Researcher: The target is a bacterial endonuclease: MVIVYVLQGTKRRYVGITNNLERRLREHASSSHSEKLIGPHHPLYTEKTESHAEARVREKFLKSGQGRDYLKQKFPDT

The starting binder is an antibody Fv: VH: EVQLVESGGGLVQPGKSLKLSCEASGFFFSLSEMHWVRQAPGRGLESVAYISGSGGITKYADAVKGRFTVSRDNAKNLLFLQMNILKSEDTAMYYCARFDLFRAYWGQGTMVTVSS VL: DIQMTQSPSSLPASLGDRVTINCQASQDIKKGLNWYQQKPGKAPKLLIYYANNLADGVPSRFSGSGSGRDSSFTISSLESEDIGSYYCQQGYYNPYTFGPGTKLEIK

Structure prediction before any mutation:
Amino acid sequence: MVIVYVLQGTKRRYVGITNNLERRLREHASSSHSEKLIGPHHPLYTEKTESHAEARVREKFLKSGQGRDYLKQKFPDT
Amino acid sequence: EVQLVESGGGLVQPGKSLKLSCEASGFFFSLSEMHWVRQAPGRGLESVAYISGSGGITKYADAVKGRFTVSRDNAKNLLFLQMNILKSEDTAMYYCARFDLFRAYWGQGTMVTVSS
Amino acid sequence: DIQMTQSPSSLPASLGDRVTINCQASQDIKKGLNWYQQKPGKAPKLLIYYANNLADGVPSRFSGSGSGRDSSFTISSLESEDIGSYYCQQGYYNPYTFGPGTKLEIK
């Protein structure tokens, strides 16, 4: 099982995949690289997938121009 | 795995009230927008209500505004639909649904019949 | 509410036919349009998301196109398992709304 996730940060949104969301969120929270790139952040969206290949396809879509438009429309700044 | 289980349907007289429940599991419920969708026997799909993950934003189809209220209890992973002033045209199978970008999840539905 | 229309309402077709279903929204929904298939007694299944993207496990004979107010759904070569009802759904404004459906039948 692989999870596709989106973080909402003060600087930008971040899209990733992981087999352990809780561990990955802790890594983001303690990372100086994540702090510089994303800023303080929280989970915005997650979706479970059945395979790594499936998760990569979804990750690529969410990182694309279409995915960015979708996320902006679904989660407007409010 | 994602599971959605509706309950609370039944036979009810016009003008009366009924409260539907949906128990959610297998996902981060408090991060998920949720929807109620109904389908009258032999008819098409009709959205009924929307609620944001936090519960702070709700929206309704015109046909049910002022009569139906959607709510959620994120601590218990429960979604609710309070249906007041029921009419015969509200007779339908009621589904709770989660509409992700890449997949939709539906419960098995709970039947509501409004009849004298 | 955003009103959705769909044509045709009933579509008798033969195996191997190219079939097209059209959908129109009352307002601009950009590419926020999805297509669902529903078999009798079953929950609807997502086929196409964000106007023209194939959902996981959906055969390549299915496709979608369009933006703004007009969208279409095509099956390039109809197979017997494709029989059922098809719904467009706008996923741009809450509450989401569905088209009235198209019943696809073997002629």

Where does it sit?

Modeller: Against a target strand spanning Pro43 to Lys48 and a helical surface including Arg58, Phe61 and Tyr70. Numbering is sequential along each chain, and binder residues are marked heavy or light. All structures and binding effects here are computed, not measured.

Researcher: Does methionine in place of heavy Leu101, with tyrosine in place of heavy Phe102, weaken or strengthen the grip?

Modeller: It greatly weakens the predicted grip. Originally, heavy Leu101 touches target Phe61 and Tyr70, and heavy Phe102 touches target Glu47, Arg58, Phe61 and Leu62. The variant has no reliable pose, suggesting this largely hydrophobic fit is delicate.

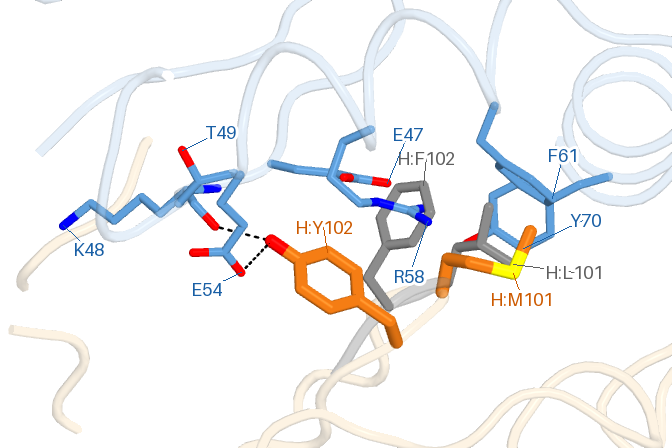
Heavy Leu101 to methionine and Phe102 to tyrosine near target Arg58, Phe61 and Tyr70, with old side chains gray, new ones orange and target residues blue. Only one of the repeated predictions is pictured each time, with dashes for its possible hydrogen bonds; the text follows the consensus of the predictions, so the two can differ.

Researcher: Your verdict on leucine in place of heavy Phe28, with glutamate in place of light Tyr96?

Modeller: About the same predicted binding. Heavy position 28 trades target Leu21 for Thr46, and light Glu96 forms a salt bridge with target Lys74, which the tyrosine only grazed. Other contacts shift from target Phe61 toward Tyr45, so gains and losses may cancel.

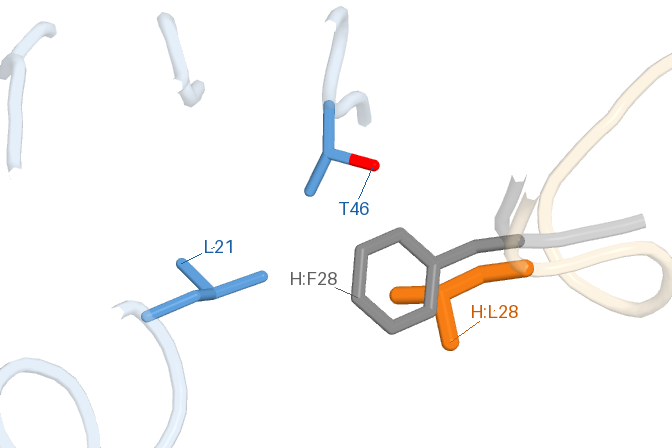
Heavy Phe28 to leucine, with target Leu21 and Thr46.

Researcher: Would ordering valine in place of heavy Leu101, with tyrosine in place of light Gly91, give me a better binder?

Modeller: No, a worse one is predicted, with no dependable pose. Valine may fall short of leucine's contacts, or tyrosine may crowd target Gln73, which the glycine just brushes.

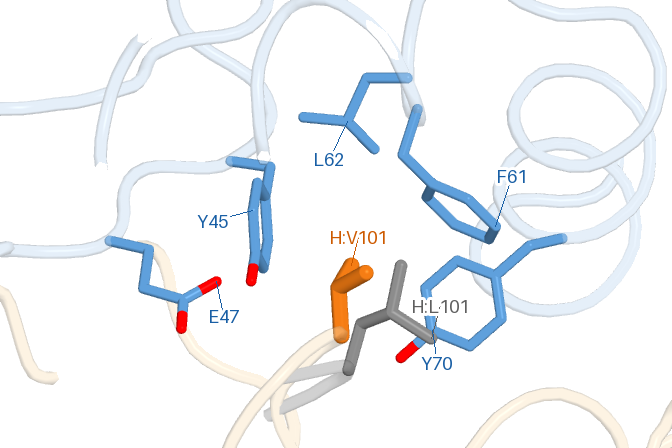
Heavy Leu101 to valine, with target Phe61, Leu62 and Tyr70.

Researcher: What does tryptophan in place of heavy Asp100 do to the grip?

Modeller: The model says it weakens it. The aspartate lies against target Glu47, an awkward meeting of like charges, yet tryptophan leaves the pose uncertain. Its rings are probably too bulky here.

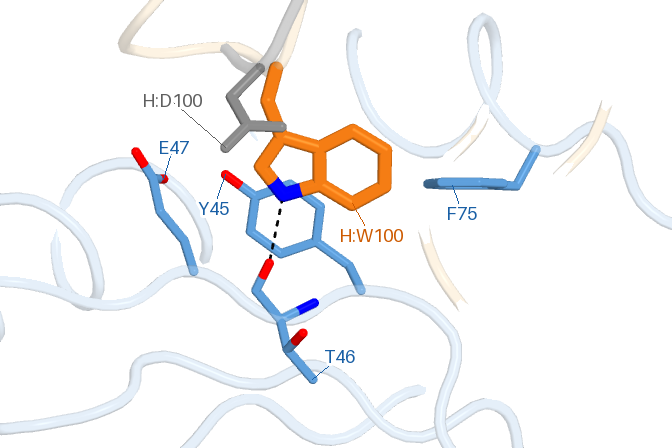
Heavy Asp100 to tryptophan, with target Tyr45 and Glu47.

Researcher: Tighter or looser with only tyrosine in place of heavy Phe102?

Modeller: Far looser, as modelled. One added hydroxyl is enough to lose a credible pose. It may be hard to bury where phenylalanine meets target Phe61 and Leu62.

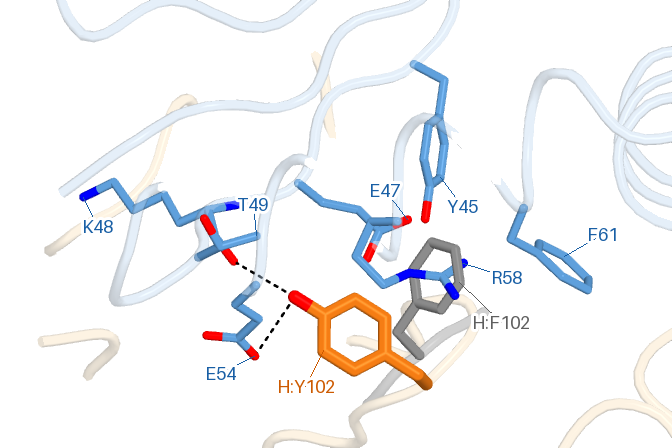
Heavy Phe102 to tyrosine, with target Glu47, Arg58 and Phe61.

Researcher: Would phenylalanine in place of light Tyr49, with asparagine in place of light Gly91, make a better binder?

Modeller: Yes, a better predicted binder, and it becomes the working design. The framework ring at light 49 keeps target Phe61 and adds Tyr70, while light Asn91 hydrogen-bonds to target Gln73. Heavy Leu101 leaves target Phe61 for Tyr45, and heavy Glu33 loses its salt bridge to target Lys74. Either substitution could be responsible.

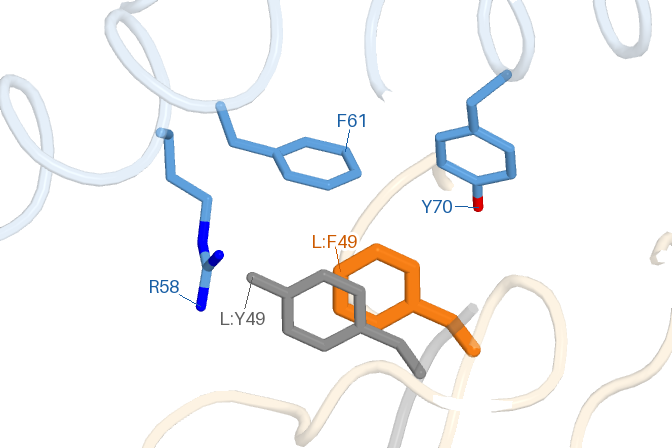
Light Tyr49 to phenylalanine, with target Arg58, Phe61 and Tyr70.

Researcher: How does the grip respond to alanine in place of heavy Asp100 and glutamine in place of heavy Leu101?

Modeller: It is expected to weaken sharply, and no trustworthy pose emerges. Alanine cannot keep the aspartate's hydrogen bond to target Tyr45. Polar glutamine probably suits the leucine's pocket poorly, since target Tyr45, Leu62, Tyr70 and Lys74 line it.

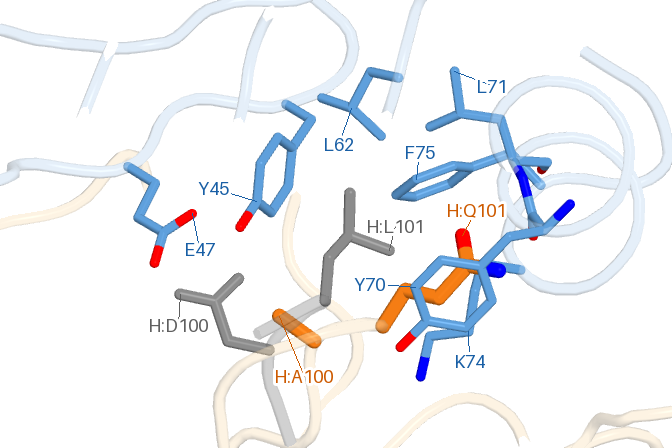
Heavy Asp100 to alanine and Leu101 to glutamine, laid onto the earlier design's pose near target Tyr45, Leu62 and Tyr70.

Researcher: Your verdict on glycine in place of heavy Asp100?

Modeller: Tighter by prediction, so it joins the working design. Glycine gives up the bond to target Tyr45 but removes the negative charge beside target Glu47, which now hydrogen-bonds to heavy Tyr105. Tryptophan also removed that charge, so small size or flexibility probably matters too.

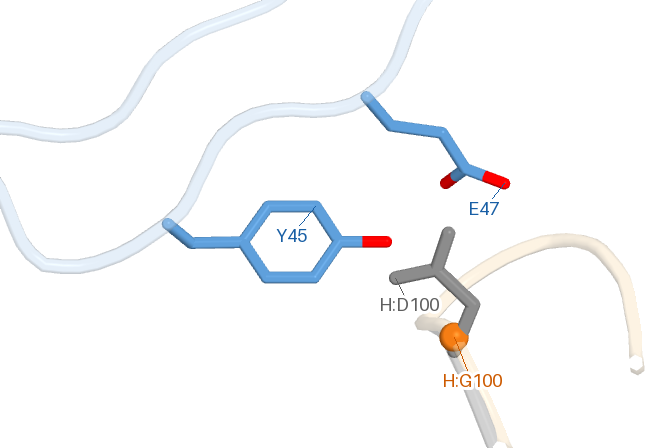
Heavy Asp100 to glycine, with target Tyr45 and Glu47.

Researcher: Should I order tryptophan in place of heavy Phe28, with lysine in place of light Asp56?

Modeller: Yes, it is predicted to bind better, and both carry forward. The larger ring keeps target Leu21 and Thr46 and adds Leu25 and Pro43. The aspartate paired with target Arg58 but sat near Glu54, whereas lysine forms salt bridges with target Glu50 and Glu54. Their separate contributions are unknown.

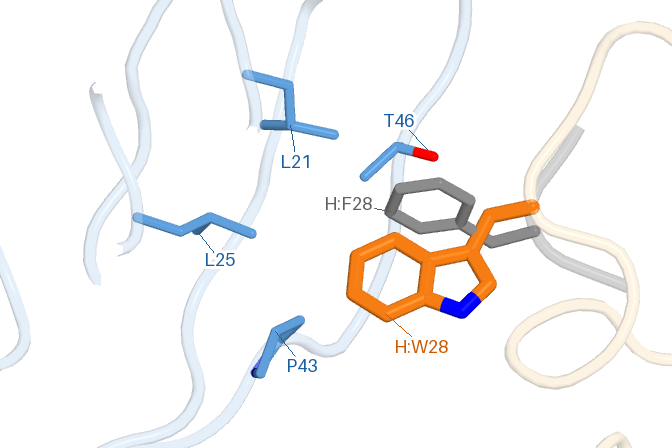
Heavy Phe28 to tryptophan, with target Leu21, Leu25, Pro43 and Thr46.

Researcher: Does tyrosine in place of light Lys56 weaken or strengthen the grip?

Modeller: Neither, the computed grip is essentially unchanged, and lysine stays. Tyrosine gives up the salt bridges and rests against target Ala53, Glu54 and Val57. That packing apparently compensates, so positive charge seems optional.

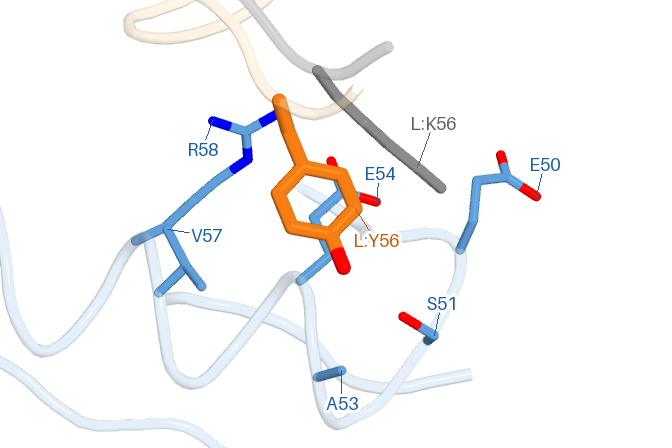
Light Lys56 to tyrosine, with target Glu50, Ala53, Glu54 and Val57.

Researcher: Tighter or looser with tyrosine in place of heavy Phe102 and methionine in place of light Tyr92?

Modeller: Much looser in the model. Methionine keeps the contact with target Gln73, but heavy Tyr102 loses target Phe61, Leu62 and a backbone hydrogen bond to Glu47. Given its earlier effect alone, the hydroxyl is the likelier cause.

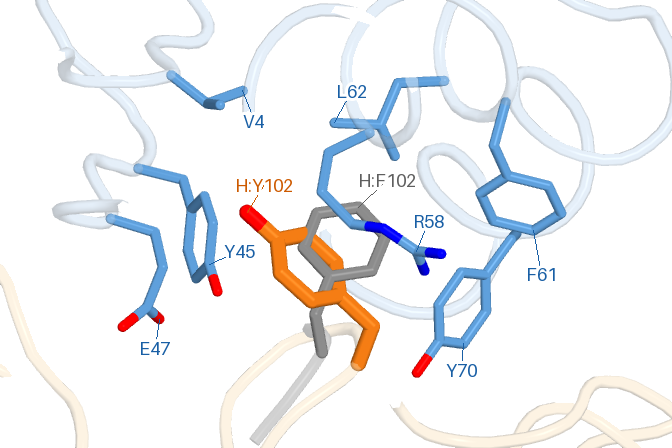
Heavy Phe102 to tyrosine, with target Glu47, Arg58, Phe61 and Leu62.

Researcher: Would phenylalanine in place of heavy Leu31 give me a better binder?

Modeller: No, the prediction is worse. Leucine lies along target Pro43, Leu44 and Tyr45, while phenylalanine keeps only Pro43. Heavy Leu101 and Phe102 also lose their backbone bonds to target Glu47, suggesting the rigid ring disturbs the fit along the strand.

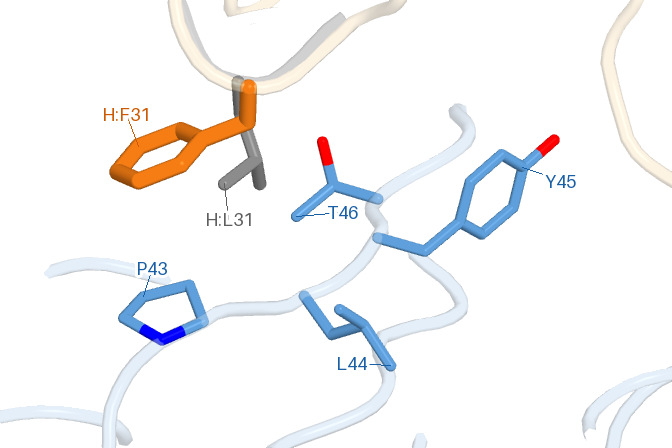
Heavy Leu31 to phenylalanine, with target Pro43, Leu44 and Tyr45.

Researcher: What happens to the grip with glycine in place of heavy Arg103 and phenylalanine in place of heavy Tyr105?

Modeller: The modelled grip weakens. Arginine's salt bridge to target Glu50 disappears, as do tyrosine's hydrogen bond and the loop's backbone bonds to target Glu47. These acidic residues seem to favor polar partners, though I cannot separate the two substitutions.

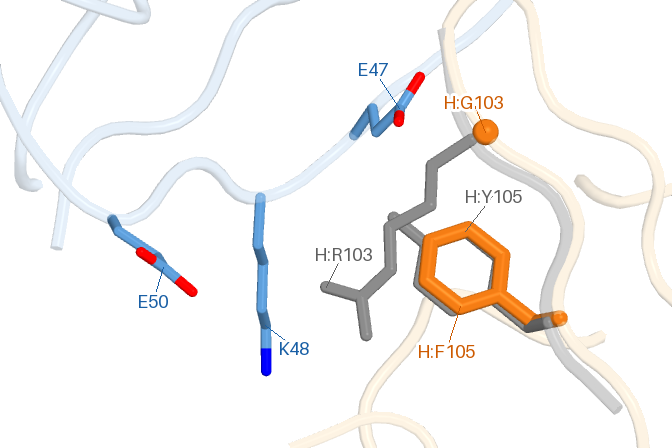
Heavy Arg103 to glycine and Tyr105 to phenylalanine, with target Glu47 and Glu50.

Researcher: Your verdict on serine in place of heavy Leu101, with aspartate in place of light Tyr96?

Modeller: Far looser predicted binding, without a convincing pose. Serine is probably too small and polar for the leucine's pocket, and the tyrosine that now hydrogen-bonds to target Lys74 is gone too.

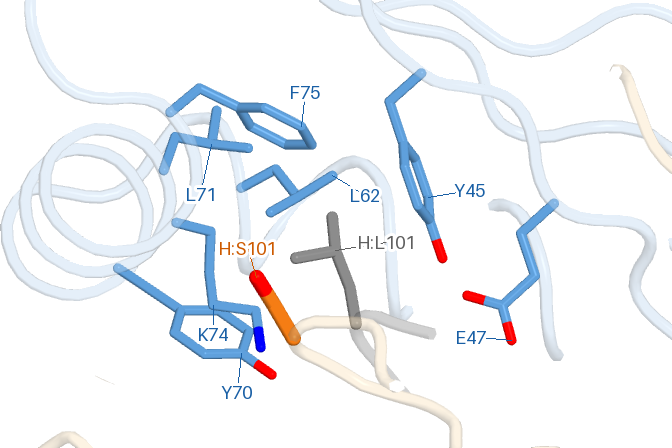
Heavy Leu101 to serine, laid onto the earlier design's pose near target Tyr45, Leu62 and Tyr70.

Researcher: Is arginine in place of light Asn53, with aspartate in place of light Tyr96, worth ordering?

Modeller: No, a much worse binder is expected. Arginine still touches target Phe61 but loses asparagine's hydrogen bond to Gln66, and light Lys31 loses its bond there too. Aspartate makes no lasting contact, perhaps being too short to reach target Lys74 as tyrosine and glutamate do.

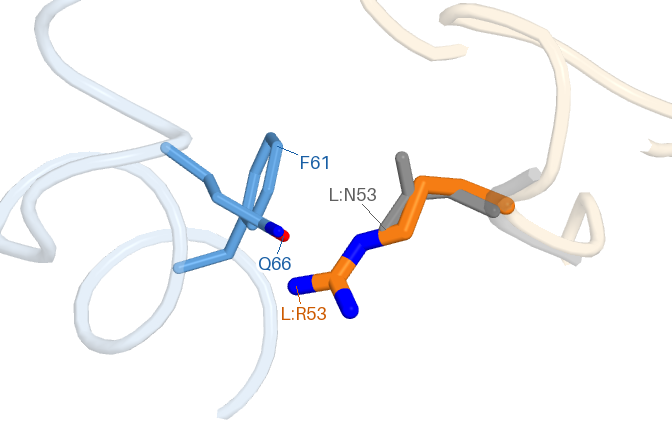
Light Asn53 to arginine, with target Phe61 and Gln66.

Researcher: Does alanine in place of heavy Gly100, with serine in place of light Tyr50, weaken or strengthen the grip?

Modeller: It weakens it greatly, according to the prediction. Tyrosine covers target Gln66, Asp69 and Tyr70, while serine reaches only Tyr70. Alanine makes the same faint contacts as glycine, but heavy Trp28 and Leu31 lose some of their hold on the target strand. Either lost aromatic surface or a stiffer loop could contribute.

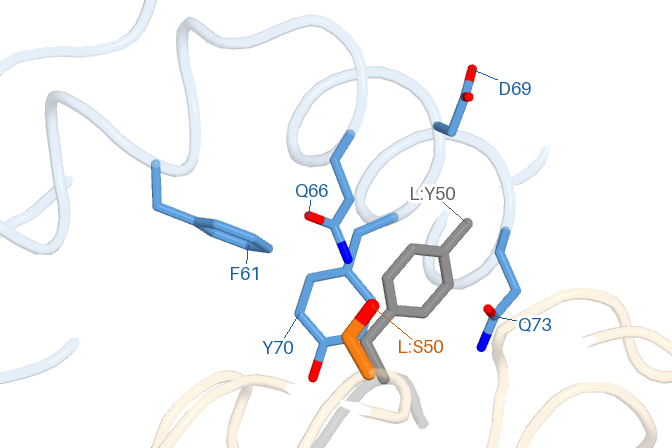
Light Tyr50 to serine, with target Gln66, Asp69 and Tyr70.

Researcher: Which design is best overall?

Modeller: The one carrying heavy Trp28 and Gly100 with light Phe49, Lys56 and Asn91. It has a confidently modelled interface and far better predicted binding than the start: VH: EVQLVESGGGLVQPGKSLKLSCEASGFWFSLSEMHWVRQAPGRGLESVAYISGSGGITKYADAVKGRFTVSRDNAKNLLFLQMNILKSEDTAMYYCARFGLFRAYWGQGTMVTVSS VL: DIQMTQSPSSLPASLGDRVTINCQASQDIKKGLNWYQQKPGKAPKLLIFYANNLAKGVPSRFSGSGSGRDSSFTISSLESEDIGSYYCQQNYYNPYTFGPGTKLEIK

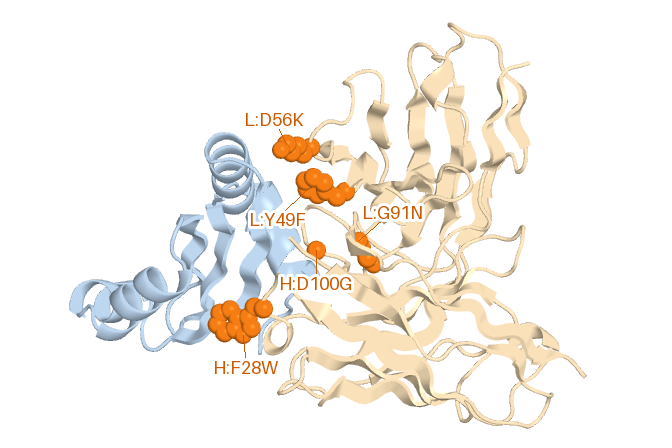
The final complex, with the target pale blue, the binder pale orange and side chains that differ from the start as orange spheres.

Researcher: What does this target want from a binder?

Modeller: The predictions favor a hydrophobic centre, with heavy Leu101 and Phe102 against target Tyr45, Phe61, Leu62 and Tyr70, preceded by glycine at heavy 100. Leucine at heavy 31 follows the target strand, and the best design places large aromatics at heavy 28, light 49 and light 50.

Around these, they favor polar partners: heavy Arg103 and Tyr105 for target Glu50 and Glu47, and light Asn53, Asn91 and Tyr96 for target Gln66, Gln73 and Lys74. Light 56 accepts lysine or tyrosine.

The clearest things to avoid are a hydroxyl on heavy Phe102, bulk or negative charge at heavy 100, and phenylalanine at heavy 31. Replacing heavy Leu101 or putting aspartate at light 96 also looks risky, though both appear only alongside other substitutions.